# Mutating a nanobody against a ketosteroid isomerase-related protein

The target is a ketosteroid isomerase-related protein from Pseudomonadota.

Target sequence: MELMAVAKQLVERVRDGDGTRLLDEIYDEDARSIEAWSPEGQDRETRGLDALRGKHAWWDEHMETHAMEVEGPFPHGRDKFALIYQVDATDRSNDQRFQMREVAVYTVADGKITREEFFYDRPG

Starting nanobody, numbered sequentially rather than by an antibody scheme: QVQLQESGGGLEQPGGSLRLSCATSGVIYGLKGMGWYRQAPGKQRELVATFTSGGSTEYADFVEGRFTISRDNAKNTVYLQMNGLRPEDTAVYYCHAKAVWPKIGDEYDYWGQGTQVTVSS

Predicted starting complex, target first:
């Protein structure tokens, strides 16, 4: 099935630590990435593969990832699936180690991810 | 990685004007505020002017209406127009941005290398 094929590929590549190459392979050129919140005056949405590559590069620059666990995939309807991520990382800017858990919901069209939305409690 | 680069500093006489520019090398994700600080020799770095991402501005009291902060979103550039310069404005002026990463809530500061402003006595 087109939806679950994309979902399984995503899970496999996240578990292998190969998420950056995934952007080129299974994401739509105009894919949108939505965070759970943003500062006033800033959009929660980032659009386009170049912008998404920037977000991944930022994470890699600032974070040392110790573990990334993935639960799922959890299909929803014909075009969505959810994953649950559990992350253990250290923020290099302050040397503080943290754990976080988030739900990510992906929308798929024509074998490509067109939307990812992240859900988590606003920190602090 | 995003970098901030100042330009427009220099030597000026009292009552003169300078315009500082701060260019960013990319988009600052999660921007909360951006603006200018200054540091004179032997003194602590102090706020001069800032934009918040919500659109408000804040000026330090010593500005007394002489400086104006502005931005050009098309060029990813923030400016500080400095009029009525005084010898006590002599300092290194630093571009600053504060951002927050939504997933973890930590704040991040970005600083330029600074540009010297010297106002003769």
């Amino acid at each position: 099935m087109e939806l679950m094929a994309v979902a399984k590929q995503l899970v496999e590549r996240v578990r292998d630590g190969d998420g950056t190459r995934l952007l080129d392979e299974i994401y739509d050129e105009d894919a949108r990435s939505i965070e759970a919140w943003s500062p006033e005056g800033q959009d929660r949405e980032t659009r386009g593969l170049d912008a998404l590559r920037g977000k991944h590069a930022w994470w890699d620059e600032h974070m040392e990832t110790h573990a990334m666990e993935v639960e799922g995939p959890f299909p929803h309807g014909r075009d969505k699936f959810a994953l649950i991520y559990q992350v253990d990382a250290t923020d290099r800017s302050n040397d503080q180690r943290f754990q976080m858990r988030e739900v990510a919901v992906y929308t798929v069209a024509d074998g490509k991810i067109t939307r990812e939305e992240f859900f988590y409690d606003r920190p602090g | 990685q995003v970098q901030l680069q100042e330009s427009g500093g220099g030597l000026e006489q009292p009552g003169g004007s300078l315009r500082l520019s701060c260019a960013t090398s990319g988009v600052i994700y999660g921007l909360k505020g951006m603006g200018w600080y200054r540091q004179a020799p032997g003194k602590q770095r102090e706020l001069v002017a800032t934009f918040t991402s919500g659109g408000s501005t804040e000026y330090a009291d010593f500005v007394e209406g002489r400086f104006t902060i502005s931005r050009d979103n098309a060029k990813n550039t923030v400016y500080l127009q400095m009029n009525g310069l005084r010898p006590e404005d002599t300092a290194v002026y630093y571009c600053h941005a504060k951002a927050v990463w939504p997933k973890i809530g930590d704040e991040y500061d970005y600083w330029g290398q600074g540009t010297q402003v010297t106002v003769s006595s």

All structures and binding changes described here are computational predictions, not experimental observations.

## V27H

The first mutant changes V27, a residue in the nanobody's CDR1 that makes no lasting contact with the target. With V27H, binding rises, according to the model. H27 makes no lasting contact either, so the contacts do not explain the gain. This mutant becomes the parent, the design on which further mutations are made.

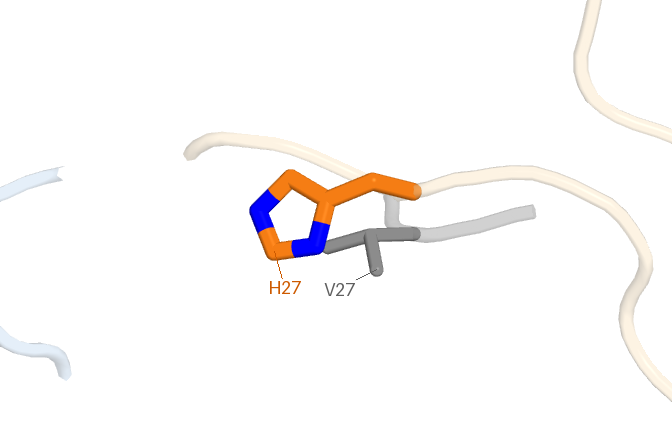
V27H, with the old side chain in gray and the new one in orange; target residues, blue in these close-ups, are too distant to appear here. Throughout, dashed lines are the polar contacts of just the one model drawn; some don't hold up in repeat predictions, and the text doesn't count them.

## D106K

In CDR3, D106 hydrogen bonds to the target's N94 but sits near the like charge of its D91. Grafting D106K onto the parent loosens its predicted grip on the target.

K106 forms a salt bridge with D91 and hydrogen bonds to the target's S93 and N94, and a few contacts appear elsewhere. However, the binder's I104 loses the target's M63. Accommodating the lysine may disturb the neighboring packing in this parent, so an attractive charge pair does not guarantee a net gain. The parent is kept.

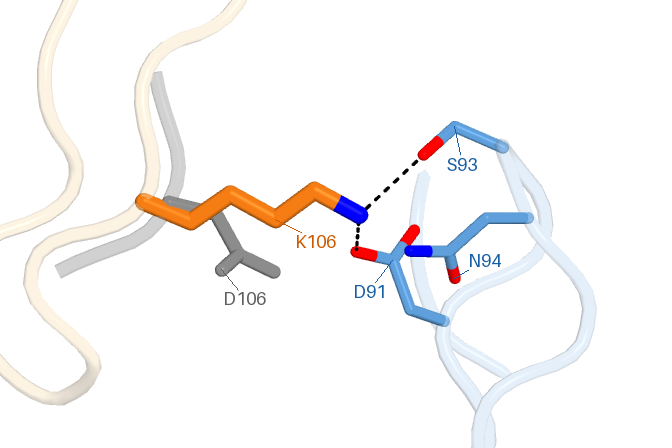
D106K beside the target's D91, S93 and N94.

## L31F

L31, in CDR1, only grazes the target's P39 and Q42. If L31F is engineered into the parent, the target is expected to find it an essentially unchanged partner. F31 rests against Q42, but leaning on a flexible polar side chain probably buries little useful surface. L31 stays.

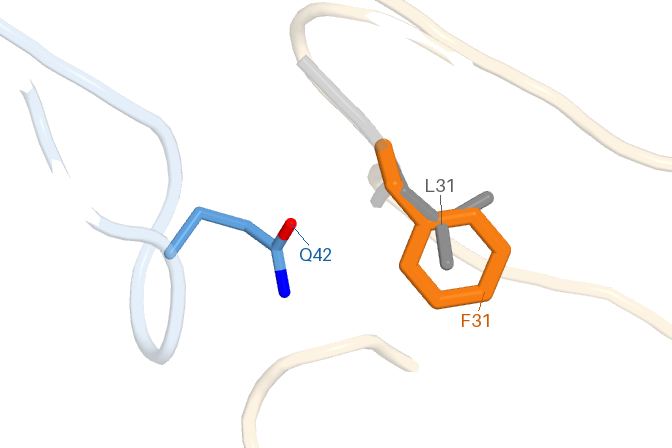
L31F next to the target's Q42.

## P102I

P102, in CDR3, lies against the target's E35 and W37, and its backbone hydrogen bonds to W37. What P102I does to predicted binding, relative to the parent, is reduce it.

I102 keeps these interactions, but its neighbors shift. W101 trades the target's K55 for M63, K103 loses its packing against E35, and I104 loses M63, while Y29 in CDR1 gains W58. Proline restricts the backbone, so it may hold CDR3 in a shape that suits the residues around it. The mutation is dropped.

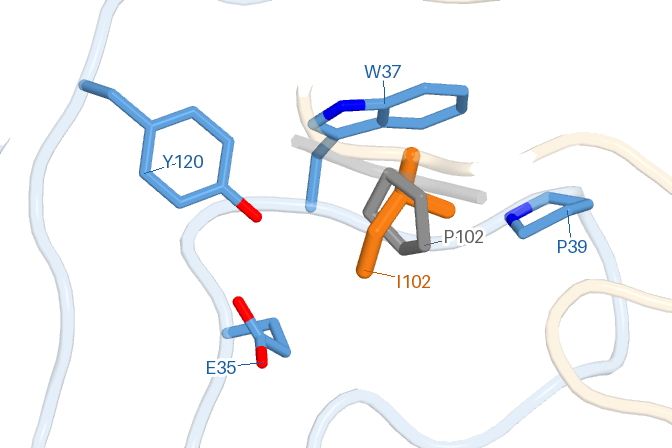
P102I among the target's E35, W37, P39 and Y120.

## G30F

G30, in CDR1, has no side chain and just brushes the target's P39. The modelled interaction between the target and the G30F mutant benefits.

F30 nestles among the target's loop residues E35, S38, P39 and R44 and reaches K55 on a helix. The backbone of the binder's L31 also gains a hydrogen bond to the target's Q42. The ring likely fills space that glycine leaves empty: even a polar patch offers nonpolar surface, in a proline ring and the carbon stems of long charged side chains. G30F joins V27H in the new parent.

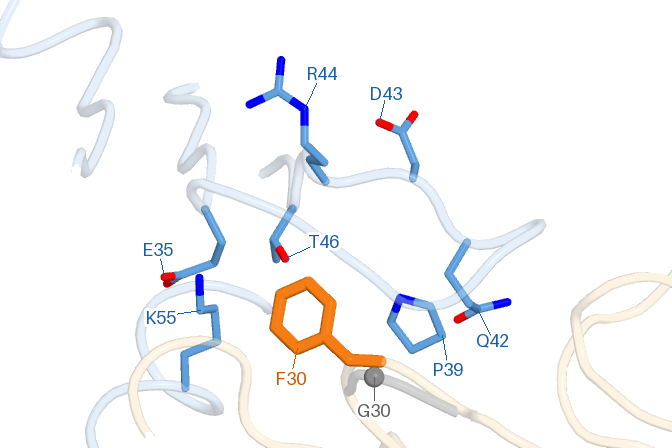
G30F with the target's E35, P39, Q42, D43, R44, T46 and K55.

## W101F

W101, in CDR3, sits against K55, W58 and W59 on a target helix. The bottom line on W101F is that predicted binding is about the same.

F101 keeps W58 and W59 and exchanges K55 for M63, while the binder's Y29 gains W58 and loses T46. The smaller ring seems to serve this hydrophobic patch about as well as the larger one. The parent retains W101.

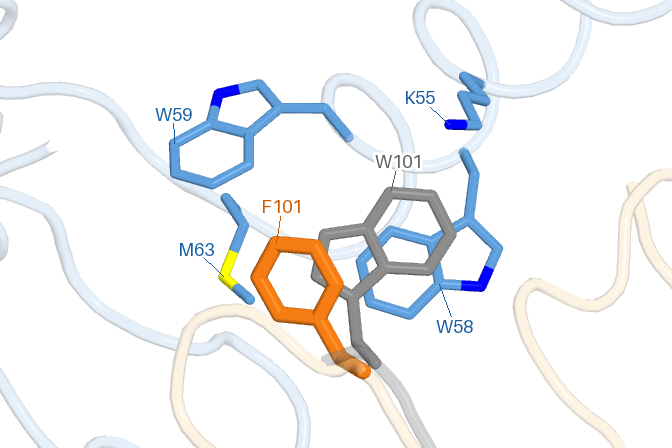
W101F against the target's K55, W58, W59 and M63.

## F30L, W101T and P102N

This mutant replaces three ring-bearing residues. F30 fills the space by the target's E35, S38, P39, R44 and K55; W101 meets its K55, W58 and W59; and P102 adjoins its E35 and W37. With F30L, W101T and P102N together, binding drops sharply in the model.

No reliable binding arrangement emerges, so new contacts cannot be described. Losing aromatic surface in both loops along with proline's rigidity is a plausible cause, but no single mutation can be blamed. None is kept.

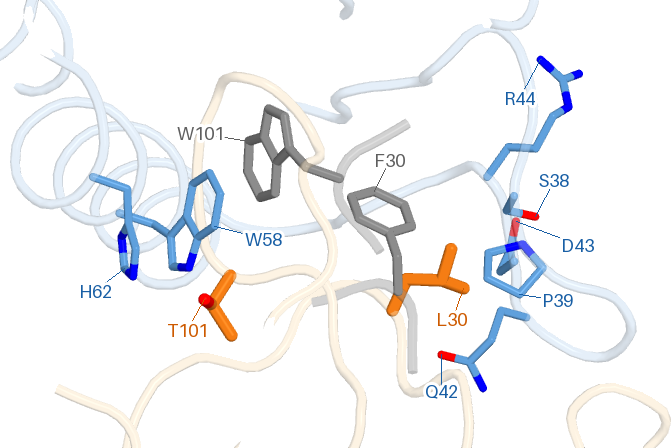
F30L and W101T, overlaid on the parent's pose, near the target's S38, P39, Q42, D43, R44, W58 and H62.

## P102V, G105V and Y108F

All three sites are in CDR3. P102 contacts the target's E35 and W37, and G105 skims its P123. Y108 lies against the target's W58, H62, D91 and S93 and hydrogen bonds to D91. Introducing P102V, G105V and Y108F greatly loosens the parent's computed grip.

V102 preserves the proline's contacts, and V105 reaches W37 and P123. F108 keeps W58 and H62 but, lacking a hydroxyl, gives up D91 and S93. CDR1 contacts also rearrange. The lost hydrogen bond and altered backbone preferences could both contribute, and the parent stands.

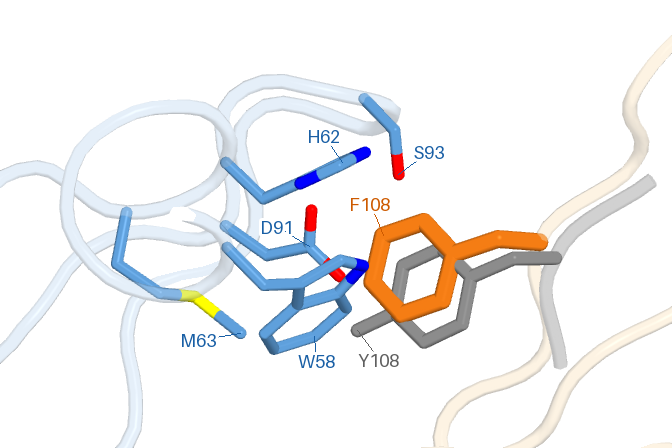
Y108F with the target's W58, H62, M63, D91 and S93.

## E107D

E107, in CDR3, has no persistent contact with the target. Given E107D, the nanobody is predicted to be much the same partner as before.

D107 also stays clear of the target, and shortening a side chain that keeps its charge probably matters little there. The binder's I104 gains the target's W59 while Y29, F30 and D106 each give up an interaction, with no evident net effect. E107 remains.

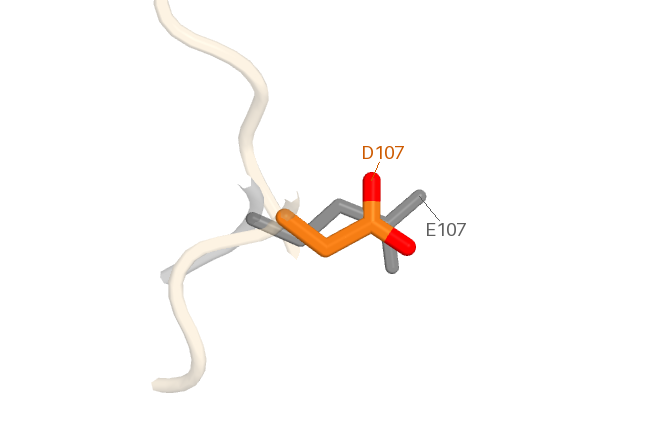
E107D, with no target residue near enough to draw.

## F30P, P102H and I104L

In the parent, F30 and P102 both contact the target loop around E35, while I104 in CDR3 rests on the target's strand residues M63 and F98. The effect of F30P, P102H and I104L on predicted binding is to reduce it severely.

The model cannot place this mutant on the target with confidence. Removing the aromatic ring at 30, adding a proline to CDR1 and taking one from CDR3 could unsettle both loops, though the individual effects are unknown. The parent is unchanged.

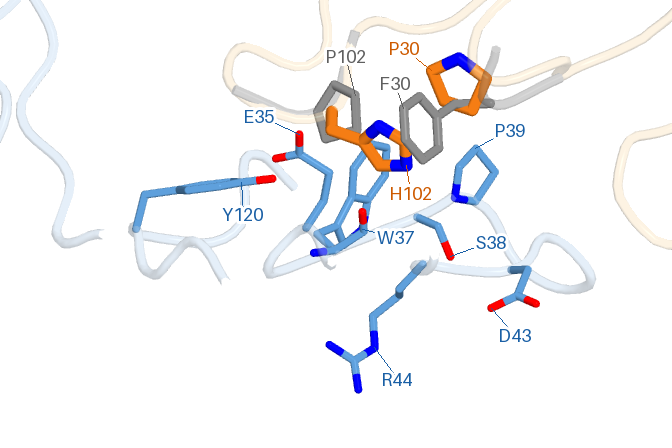
P102H and F30P near the target's E35, W37, S38, P39, D43, R44 and Y120.

## G105L

G105 makes only glancing contact with P123, near the target's C terminus. The computed interaction between the target and the G105L mutant suffers.

L105 settles against P123, but the binder's K32 loses the target's P39. Glycine can adopt backbone angles that other residues find costly, and CDR3 may need that freedom more than the added contact. G105 is retained.

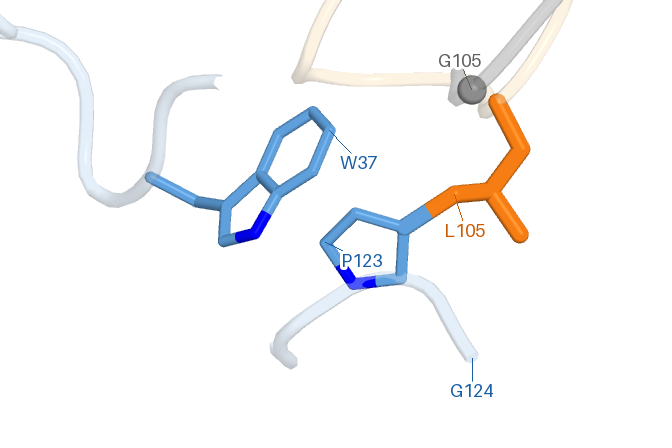
G105L beside the target's W37, P123 and G124.

## G105W

The same glycine, at the edge of the target's P123, now becomes tryptophan. For G105W, the bottom line is poorer predicted binding.

W105 contacts the target's R122 and P123, while in CDR1, Y29 loses T46, F30 loses R44 and K32 loses P39. As with leucine, bulk here appears to cost contacts elsewhere, and a chain end may be too mobile to offer much in return. The glycine stays.

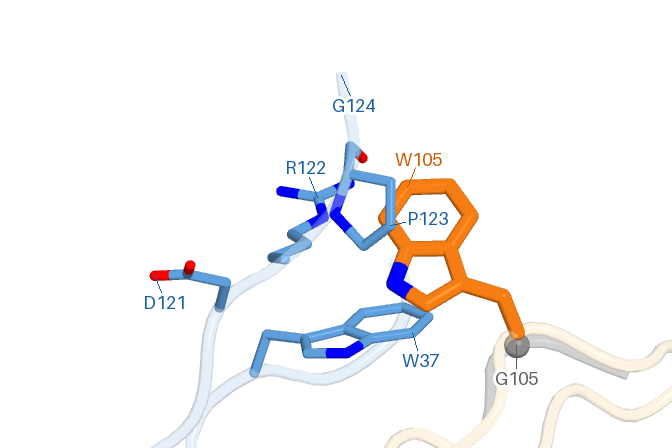
G105W with the target's W37, D121, R122, P123 and G124.

## F30W, D106T and Y108H

F30 spans the target's E35, S38, P39, R44 and K55. D106 hydrogen bonds to its N94, and Y108 bridges its W58 and H62 to D91 and S93. With F30W, D106T and Y108H, binding falls, according to the model.

W30 keeps E35, P39 and K55 but misses S38 and R44. T106 hydrogen bonds to D91, while H108 retains only H62. The binder's K32 and V100 both lose P39. A poorer fit at 30 and a shorter reach at 108 may outweigh the new bond, although the effects cannot be separated. The mutant is set aside.

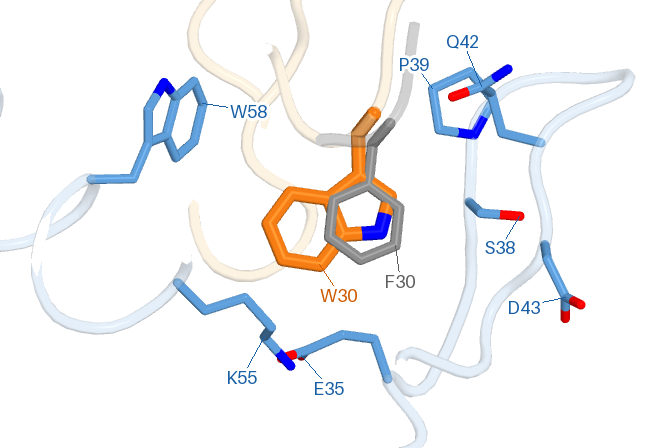
F30W among the target's E35, S38, P39, Q42, D43, K55 and W58.

## K32L, G105V and Y108R

K32, in CDR1, touches the target's P39. G105 grazes its P123, and Y108 covers its W58 and H62 while hydrogen bonding to D91. Grafting K32L, G105V and Y108R onto the parent greatly weakens its predicted hold.

L32 keeps P39, and V105 contacts P123. R108 keeps W58 and H62, forms a salt bridge with D91 and hydrogen bonds to S93. These look favorable, but the binder's Y29 loses T46 and a hydrogen bond to the K55 backbone, and F30 loses K55. Replacing G105 is a suspect, given the single mutants there, though its share is uncertain. None carries forward.

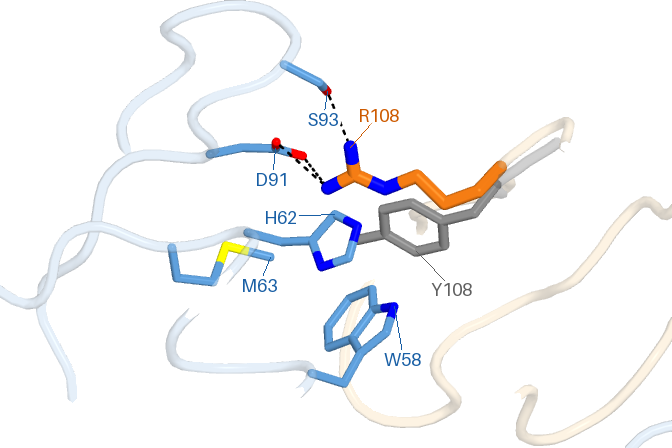
Y108R with the target's W58, H62, M63, D91 and S93.

## Y29A, P102Q and Y108H

Y29, in CDR1, lies along the target's T46, A51, G54 and K55, hydrogen bonding to the backbone of A51 and K55. P102 contacts the target's E35 and W37, and Y108 its W58, H62, D91 and S93. With Y29A, P102Q and Y108H built in, the target is expected to find the nanobody a far looser partner.

A29 has no stable contact, and H108 only skims D91 and S93. Q102 adds a hydrogen bond to the target's S38, but the nanobody shifts, and F30 leaves E35, S38 and P39 for W58. The tyrosines and proline may jointly fix the binding orientation. The parent keeps all three.

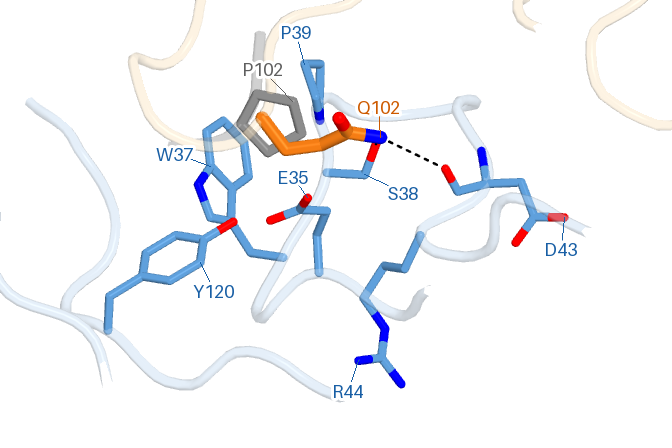
P102Q near the target's E35, W37, S38, P39, D43, R44 and Y120.

## W101F, I104T and D106K

Within CDR3, W101 contacts the target's K55, W58 and W59, and I104 its M63 and F98. D106 hydrogen bonds to the target's N94, close to the like-charged D91. What W101F, I104T and D106K do to predicted binding is improve it.

F101 contacts W58, W59 and M63, while the smaller T104 keeps only F98. K106 just brushes D91 and N94, without the earlier salt bridge. The binder's Q1 gains the target's E61 and H27 gains G54 and K55, while Y29 loses T46, G54 and its bond to A51.

Alone, W101F was neutral and D106K was unfavorable in a parent lacking F30, so context seems to matter. Perhaps F101 takes over M63 from position 104, letting the loop shed a charge repulsion at less cost. I104T is never tested alone, so the credit belongs to the combination, which is carried forward.

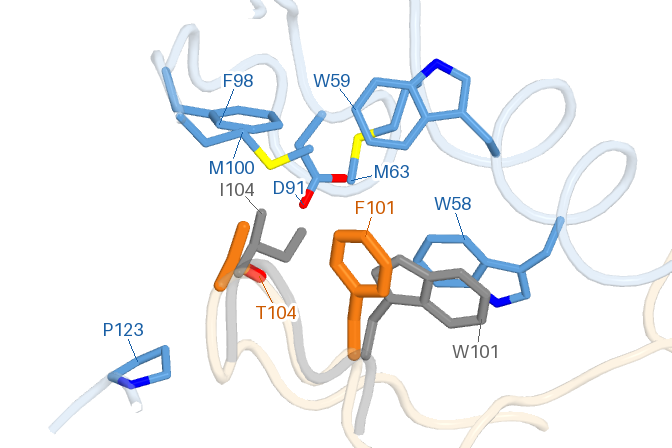
W101F and I104T with the target's W58, W59, M63, D91, F98, M100 and P123.

## What the predictions favor

The best design carries V27H, G30F, W101F, I104T and D106K. It has a confidently modelled interface and is predicted to bind far better than the starting nanobody.

Final sequence: QVQLQESGGGLEQPGGSLRLSCATSGHIYFLKGMGWYRQAPGKQRELVATFTSGGSTEYADFVEGRFTISRDNAKNTVYLQMNGLRPEDTAVYYCHAKAVFPKTGKEYDYWGQGTQVTVSS

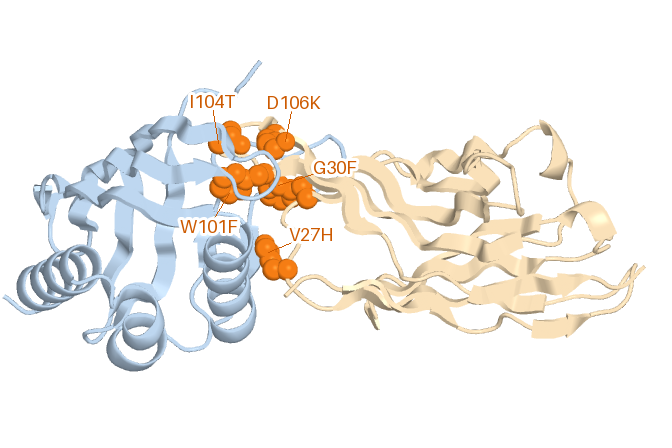
The final complex, with the target in pale blue, the nanobody in pale orange and the side chains that differ from the start as orange spheres.

In CDR1, the predictions favor phenylalanine at 30, filling the space along the target's E35, S38, P39 and R44. Y29 and H27 lie against the target helix around K55, though the original gain from histidine is unexplained.

In CDR3, they favor an aromatic ring at 101, either tryptophan or phenylalanine, against the target's W58 and W59. Proline at 102 appears to set the backbone beside the target's W37, and tyrosine at 108 offers both a ring for W58 and H62 and a hydroxyl for D91, although it is only ever changed alongside other residues. Threonine at 104 and lysine at 106 are supported only together and with F101. Several unmutated binder residues also carry the modelled interface: V100 against W37 and P39, the positive K103 paired with E35 and E102, and Y110 hydrogen bonding to W58 and H62.

The predictions argue against adding bulk at G105, replacing P102 or removing several of the contacting rings at once. They also warn against judging a mutation by its own new contacts, since a salt bridge or extra packing can come with losses elsewhere in the interface.